# A helical minibinder against a Roseobacteraceae thioredoxin family protein

Target sequence: MAWIGGGVVVLGGATLFGTRSVLAKVAERDLTRLGQGVPTVVQVHDPQCPTCNALQSQTRQALKGFGQDELQYLVADIKTQEGQSFAGRYGVPHVTLLLFDGEGNLVETLQGMRPAAELRPAFERLAK

Starting binder sequence: SSDDDLAALARIFRSILRDFARRNGIDDDREIDRTARVVAAYARDNGLASASAASADDDDALRRYRRIGARFYKDIESMYRWRRRRAAASSSSS

The predicted pose of the binder on its target:
Amino acid sequence: MAWIGGGVVVLGGATLFGTRSVLAKVAERDLTRLGQGVPTVVQVHDPQCPTCNALQSQTRQALKGFGQDELQYLVADIKTQEGQSFAGRYGVPHVTLLLFDGEGNLVETLQGMRPAAELRPAFERLAK
Amino acid sequence: SSDDDLAALARIFRSILRDFARRNGIDDDREIDRTARVVAAYARDNGLASASAASADDDDALRRYRRIGARFYKDIESMYRWRRRRAAASSSSS
């Protein structure tokens, strides 16, 4: 019923999308999810940096088609103490992707701007 | 076709970024090419540029493209300097 009605679908859709978007962003920033059985791409990210946002867009495009149980995406936000400590542990700046196996071992570091077409093969190897 | 538009935009931004890099003695064609492709996708996806809507001779479009490229070039320069500082720090550590 609600999903059939245009007004109700819009209201429910907008509310649901808004809640899912916030929950997804909170889950993406939970770095304790690293190493819990799922290969993981961690983006060392500055949300105020247009270059980081452009890389994030390419990264999300390359992640299409992977389920959450196949390949996980996390954000180490360097504007937070937790994200900055994480980036410091690996000695990398923003505009960096860190690729971890399911056990939390760093497998590959991708620094700099990379289009989705270059990221996808690395993600496919990681998710195997 | 959207792939043709991205390729055309990437060529435009590659030329712009190469001009900026040349002025600063940065000669990393691979990084310039990678960045140009990402900038083209960003500009198209945010409605900032379209190869089919602009010609290379349109002065206003070219100025707009240069402003976009300048934002991304500063990050290329910063990453390049960071790599050089890190390499120097690694070689001097004991």
């Amino acid at each position: 019923m609600a999903w059939i009605g245009g007004g109700v679908v819009v209201l429910g859709g907008a509310t649901l999308f808004g809640t899912r978007s916030v929950l997804a962003k909170v889950a993406e920033r939970d770095l304790t999810r690293l190493g819990q059985g799922v290969p993981t791409v961690v983006q060392v990210h500055d949300p105020q940096c247009p270059t980081c946002n452009a890389l994030q867009s390419q990264t999300r495009q390359a992640l299409k088609g992977f389920g959450q149980d196949e390949l996980q995406y996390l954000v180490a936000d360097i504007k937070t103490q937790e994200g900055q400590s994480f980036a410091g542990r690996y000695g990398v700046p923003h505009v960096t992707l860190l690729l971890f196996d399911g056990e939390g071992n760093l497998v590959e570091t991708l620094q700099g701007m990379r289009p989705a077409a270059e990221l996808r093969p690395a993600f496919e190897r990681l998710a195997k | 076709s959207s792939d043709d538009d991205l390729a055309a935009l990437a060529r435009i931004f590659r030329s712009i970024l190469r001009d900026f890099a040349r002025r600063n003695g940065i000669d990393d064609d691979r990084e310039i090419d990678r960045t140009a492709r990402v900038v083209a996708a960003y500009a198209r996806d945010n409605g900032l540029a379209s190869a089919s809507a602009a010609s290379a001779d349109d002065d206003d479009a070219l100025r707009r493209y240069r402003r976009i490229g300048a934002r991304f070039y500063k990050d290329i320069e910063s990453m390049y300097r960071w790599r050089r500082r890190r390499a120097a720090a690694s070689s001097s550590s004991s």

The target is a thioredoxin family protein from Roseobacteraceae, possibly a single domain of it, and the binder is a 94-residue minibinder. In the starting design, binder helix 2 lies across target A54 and Q58, the target loop from M113 to P115, and the nearby acidic E118. Binder helix 3 runs from target P50 and T51 toward target G91, P93, V95 and Q111. Both helices touch target A54 and M113.

All structures and effects on binding described here are computed predictions, and none comes from a laboratory measurement. Every change is in the binder, and each mutant is built on the best design so far and compared with it.

## The end of helix 3 and the loop after helix 2

R83S/R86Y changes two arginines late in helix 3. Binder R83 only grazes target Q111 and G112, while R86 hydrogen-bonds to the backbone of target G91. The mutant ranks lower than the starting design. It has no reliable placement on the target, so its new contacts are unknown. Losing the backbone hydrogen bond is a plausible cause, though the two changes cannot be separated.

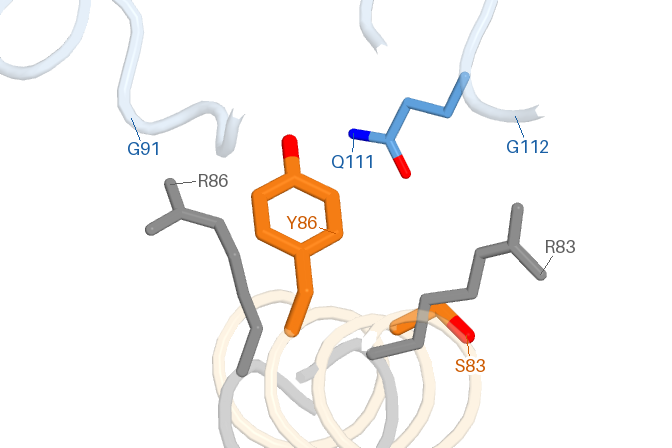
R83S/R86Y near target G91, Q111 and G112, with old side chains in gray, new ones in orange and target residues in blue. The close-ups each come from a single predicted structure, whose polar contacts are dashed; the text follows the consensus of the predictions, so the two can differ.

G47D puts an aspartate in place of a loop glycine that makes no consistent contact with the target. Predicted binding is essentially unchanged. The aspartate finds no steady partner either, which probably explains why the added charge matters so little. The change is not carried forward.

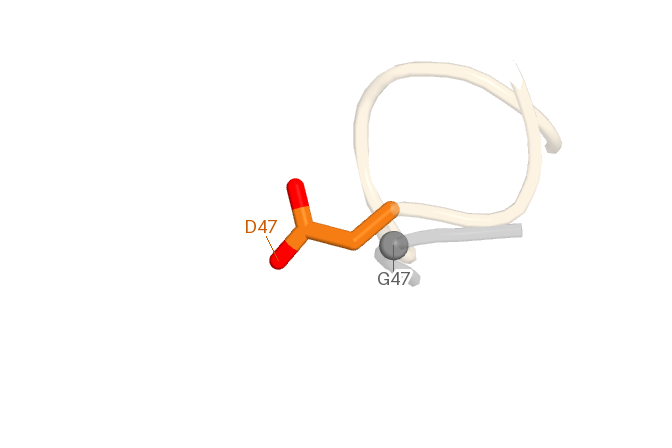
G47D in a binder loop, with no target residue near enough to draw.

## Helix 2 and its neighbors at the interface

R37Y/V38K alters adjacent residues in helix 2. Binder R37 rests on target P115 and forms a salt bridge with target E118, while V38 nestles among target A54, Q58, M113, R114 and P115. The result is a predicted loss, with no well-defined complex. A charged lysine likely fits poorly in the largely nonpolar space around the valine, and removing the salt bridge may add to the cost.

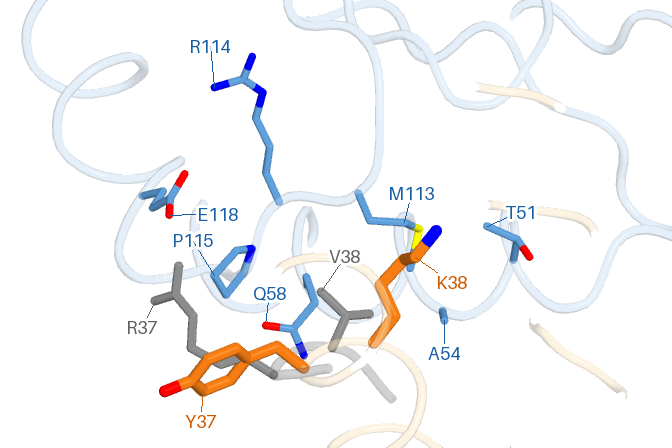
R37Y/V38K overlaid on the earlier design's pose, with target T51, A54, Q58, M113, R114, P115 and E118.

R34E reverses a charge. Binder R34 lies against target P115 and E118 and pairs with the latter's carboxylate, but it also sits near the positive target R114. Predicted affinity falls, and the binder's position becomes uncertain. Glutamate could suit target R114, but it would probably repel E118 and offer P115 a shorter nonpolar stem.

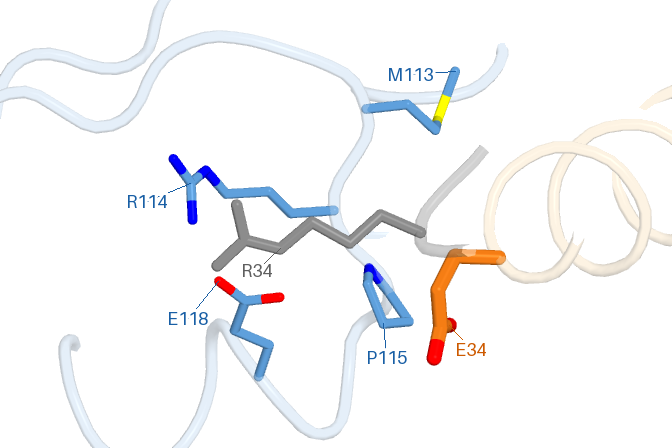
R34E beside target M113, R114, P115 and E118.

A41R places a long, charged side chain where a binder alanine just brushes target Q58. The calculation disfavors it and settles on no clear binding arrangement. There may be too little room for arginine, although the alanine's slight contact does not establish a cause.

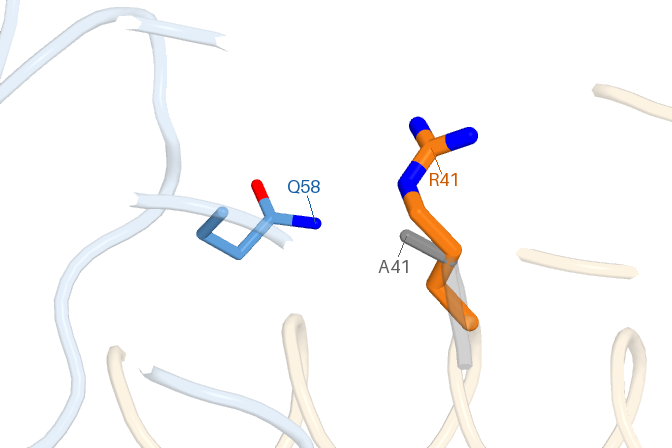
A41R next to target Q58.

E31K swaps acid for base at a binder position that only skims target G112 and M113. Predicted binding is weaker, and the lysine's contacts cannot be assigned. The old contacts explain little. One possibility is that more positive charge near binder R34 and target R114 is unwelcome.

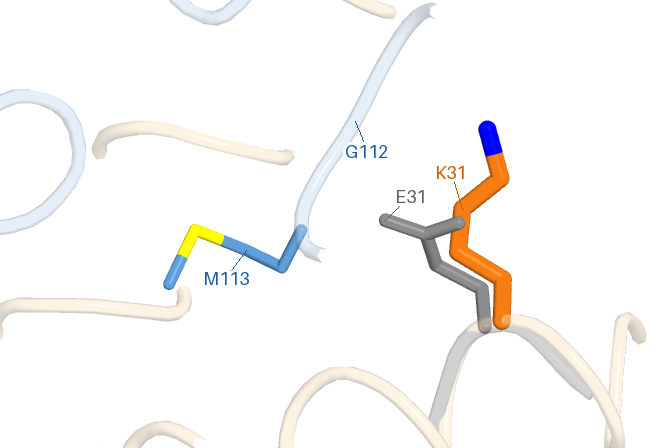
E31K with target G112 and M113.

Y42S removes the binder's aromatic ring that leans on target A54. This mutant ranks lower and lacks a dependable docked structure. Serine is small and polar, so it probably cannot cover the alanine's methyl group as tyrosine does.

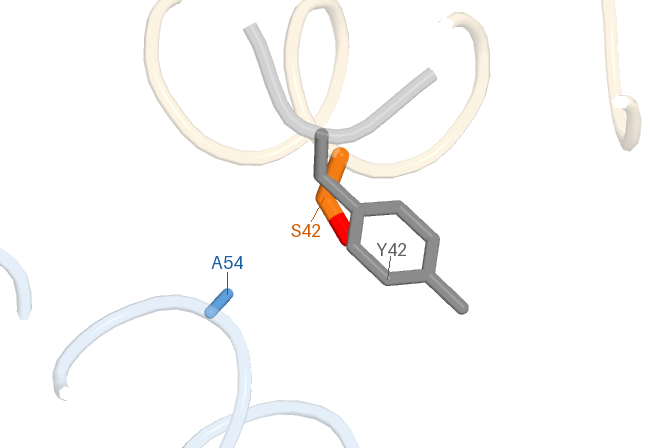
Y42S opposite target A54.

R37S/Y42G trims both the arginine that meets target P115 and E118 and the tyrosine over target A54. Predicted affinity drops, with no trustworthy placement of the binder. Lost packing, the missing salt bridge and glycine's tendency to loosen a helix could each contribute.

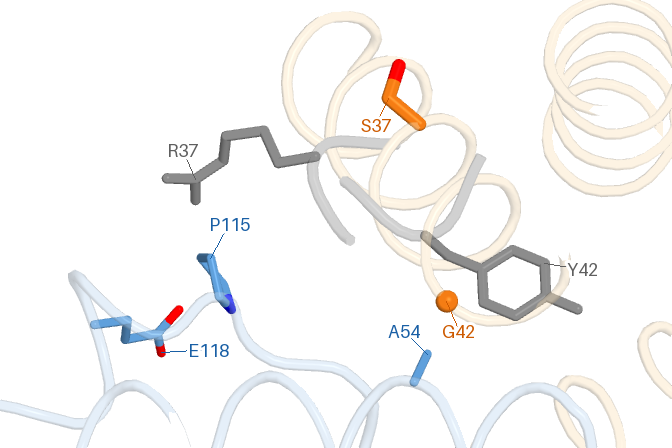
R37S/Y42G with target A54, P115 and E118.

R37F/F72Y spans both helices. Binder R37 contacts target P115 and E118, and F72, on helix 3, sits against target T51, A54 and M113. The mutant ranks about level with the starting design and is not kept.

F37 still covers target P115 but cannot form the salt bridge. Y72 touches target P50 and T51 and hydrogen-bonds to the P50 backbone, giving up A54 and M113. Elsewhere, binder W82 gains contact with target G91, and binder V38 loses target R114. These gains and losses may roughly cancel.

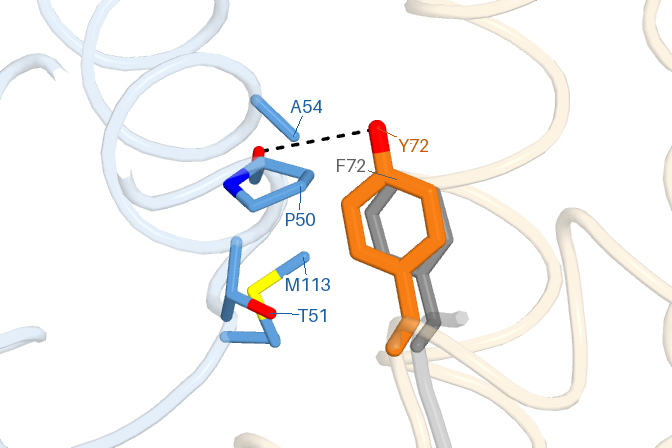
The F72Y change of R37F/F72Y, with target P50, T51, A54 and M113.

R34T puts a short, branched residue in place of the arginine that lies on target P115 and E118, near target R114. A predicted loss follows, and the bound arrangement is unresolved. Threonine removes the like-charge pairing with R114, but it also gives up the salt bridge and probably lacks the reach to preserve the packing. The starting design remains the best design so far.

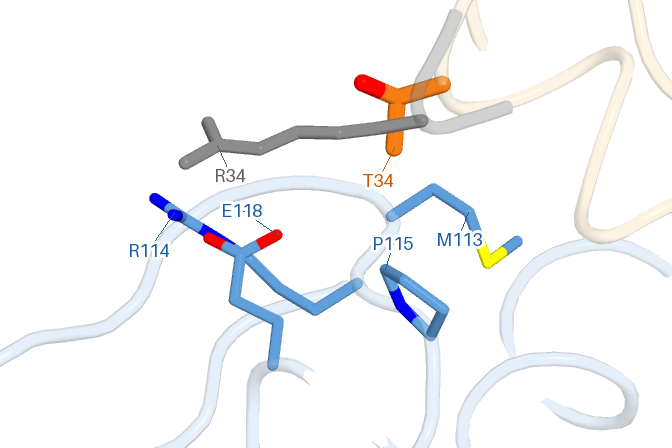
R34T near target M113, R114, P115 and E118.

## Along the target helix from P50 to Q58

D45E/D75E lengthens two acidic side chains by one methylene each. Binder D45, on helix 2, has no steady target partner, while D75, on helix 3, touches and hydrogen-bonds to target T51. The predicted gain is large, and this mutant becomes the best design so far.

E45 now hydrogen-bonds to target S57. E75 keeps the interactions with target T51 and also lies against target M113. The extra length seems to bring new partners within reach without altering charge. Because the changes arrive together, neither can take the credit alone.

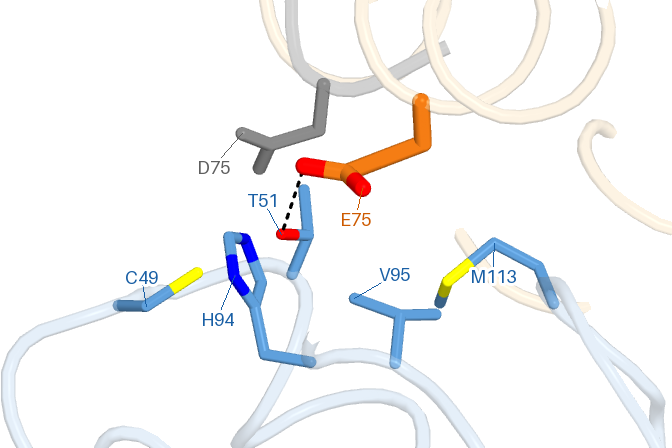
The D75E change of D45E/D75E, with target C49, T51, H94, V95 and M113.

F72I, made with E45 and E75 in place, exchanges the ring that contacts target T51, A54 and M113 for a branched aliphatic group. Predicted binding is much weaker, and no reliable complex emerges. Nonpolar character alone appears insufficient here, perhaps because isoleucine cannot span the target's helix and loop as the flat ring does.

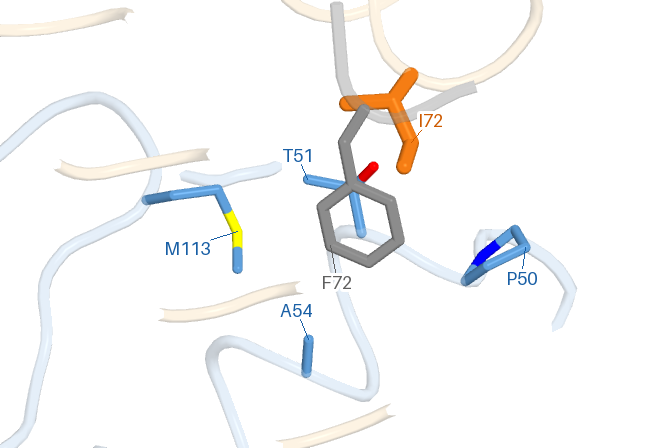
F72I among target P50, T51, A54 and M113.

F72Y adds a hydroxyl to that same ring against target T51, A54 and M113, this time with binder R37 intact. The mutant ranks far lower than the best design so far, and its contacts cannot be read with confidence. In R37F/F72Y, the tyrosine trades target A54 and M113 for P50. Such a shift may be tolerable alongside F37, or with the original aspartates, yet costly in this design.

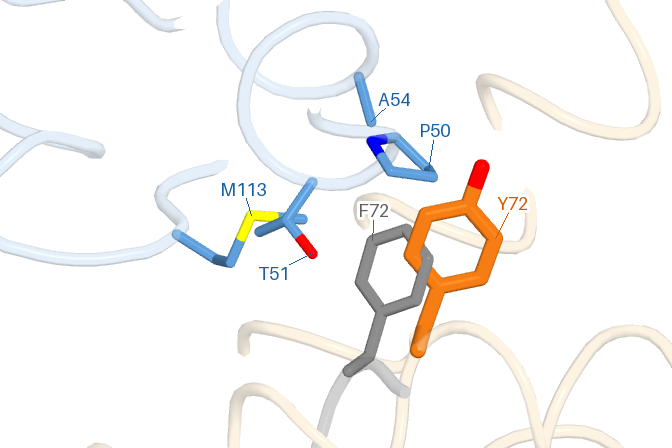
F72Y with target P50, T51, A54 and M113.

V38W/F72S enlarges the valine that sits among target A54, Q58 and M113 to P115, and shrinks the phenylalanine on target T51, A54 and M113. The calculation strongly disfavors the pair and leaves the binder without a definite position. Tryptophan probably crowds the valine's niche while serine leaves nonpolar surface uncovered, and either could be enough.

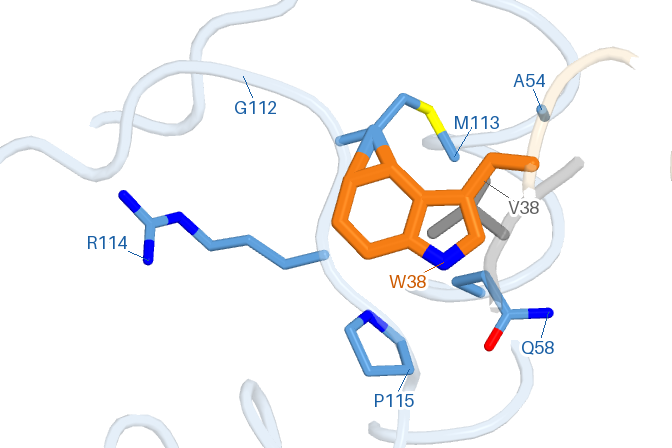
The V38W change of V38W/F72S, with target A54, Q58, G112, M113, R114 and P115.

## Around the target segment from Q111 to E118

R34M replaces arginine with a long, uncharged side chain. In the best design so far, binder R34 touches target R114, P115 and E118, forming a salt bridge with E118 while facing the like charge of R114. Predicted affinity rises, and the change is carried forward with E45 and E75.

M34 keeps the packing against those target residues, and binder E31 gains a salt bridge with target R114. Methionine likely mimics arginine's nonpolar stem without its repulsion. That reading also fits the predicted losses with glutamate and threonine, which remove the positive charge but are shorter and more polar.

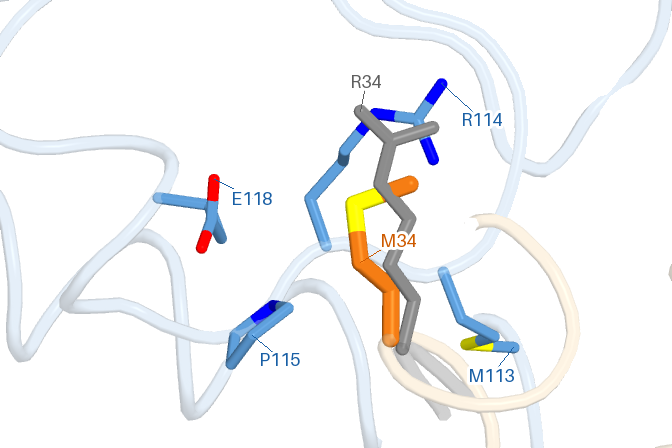
R34M against target M113, R114, P115 and E118.

E31I/E75D replaces the glutamate now paired with target R114 and shortens the one that hydrogen-bonds to target T51 and touches target M113. The predicted loss is large, with no dependable picture of the new interface. Isoleucine cannot form the salt bridge, and aspartate probably falls short of M113, but the share of each is unknown.

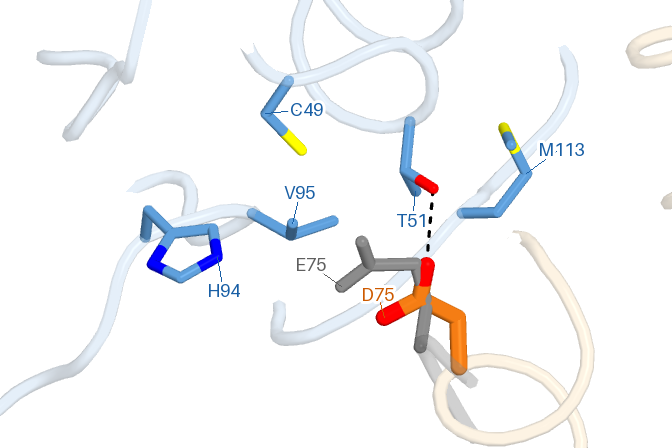
The E75D change of E31I/E75D, with target C49, T51, H94, V95 and M113.

M79I introduces branching at a helix 3 position where methionine, in the best design so far, rests on target Q111. Predicted affinity holds about steady. I79 touches both Q111 and G112 of the target, which suggests that either nonpolar shape can serve here. Methionine is retained.

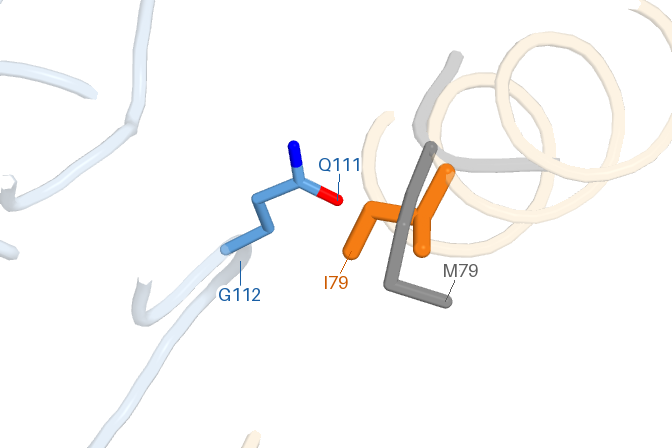
M79I beside target Q111 and G112.

M34A/E75D shortens the methionine lying on target R114, P115 and E118, along with the glutamate at target T51 and M113. Predicted binding is far weaker, and the binder cannot be placed with any certainty. Alanine presumably forfeits most of methionine's packing. Both mutants that restore D75 rank far lower, which is consistent with a preference for glutamate, but each carries a second change that could explain the result.

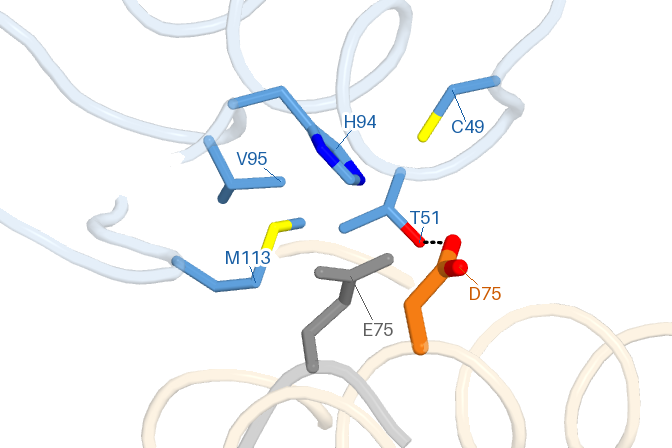
The E75D change of M34A/E75D, with target C49, T51, H94, V95 and M113.

## The whole interface

The best design overall is R34M/D45E/D75E. It ranks far higher than the starting design, and its interface is predicted with confidence.

Final binder sequence: SSDDDLAALARIFRSILRDFARRNGIDDDREIDMTARVVAAYARENGLASASAASADDDDALRRYRRIGARFYKEIESMYRWRRRRAAASSSSS

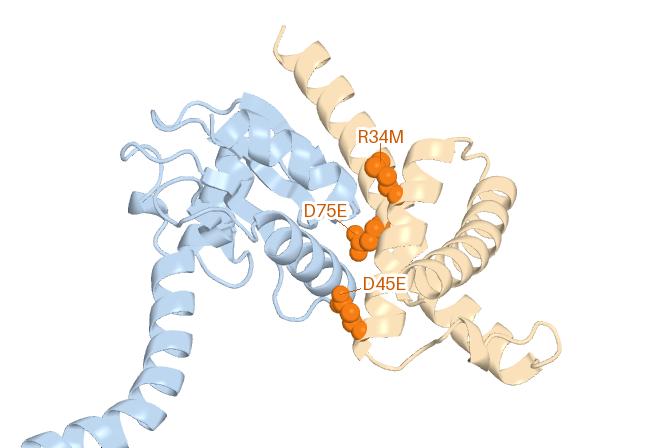
The final complex, with the target in pale blue, the binder in pale orange and the side chains changed by R34M/D45E/D75E as orange spheres.

The predictions favor a closely fitted nonpolar center over target A54 and M113. On the binder, that means a compact valine at 38, phenylalanine at 72 and a large ring such as tyrosine at 42, with T35 also against target M113. Position 34 does best with a long, flexible, uncharged side chain lying along target R114, P115 and E118.

Around this center, the calculation favors polar side chains long enough to reach their partners. Glutamates at binder 45 and 75, supported as a pair, hydrogen-bond to target S57 and T51 respectively. Binder E31 pairs with target R114, while binder R30 and R37 pair with target E118, although R30 also sits near the like charge of R114. Farther along helix 3, position 79 accepts methionine or isoleucine. Binder W82, which is never varied, covers target G91 to P93 and Q111 and hydrogen-bonds to the G91 backbone.

The changes to avoid, by these predictions, are short or acidic residues at binder 34, lysine at 31, arginine at 41 and very small residues at 42. At 72, isoleucine is disfavored and tyrosine is at best tolerated, depending on the surrounding sequence. Charge or bulk at 38, aspartate at 75 and the loss of the arginines at 83 and 86 also look unfavorable, though that evidence comes only from combined changes.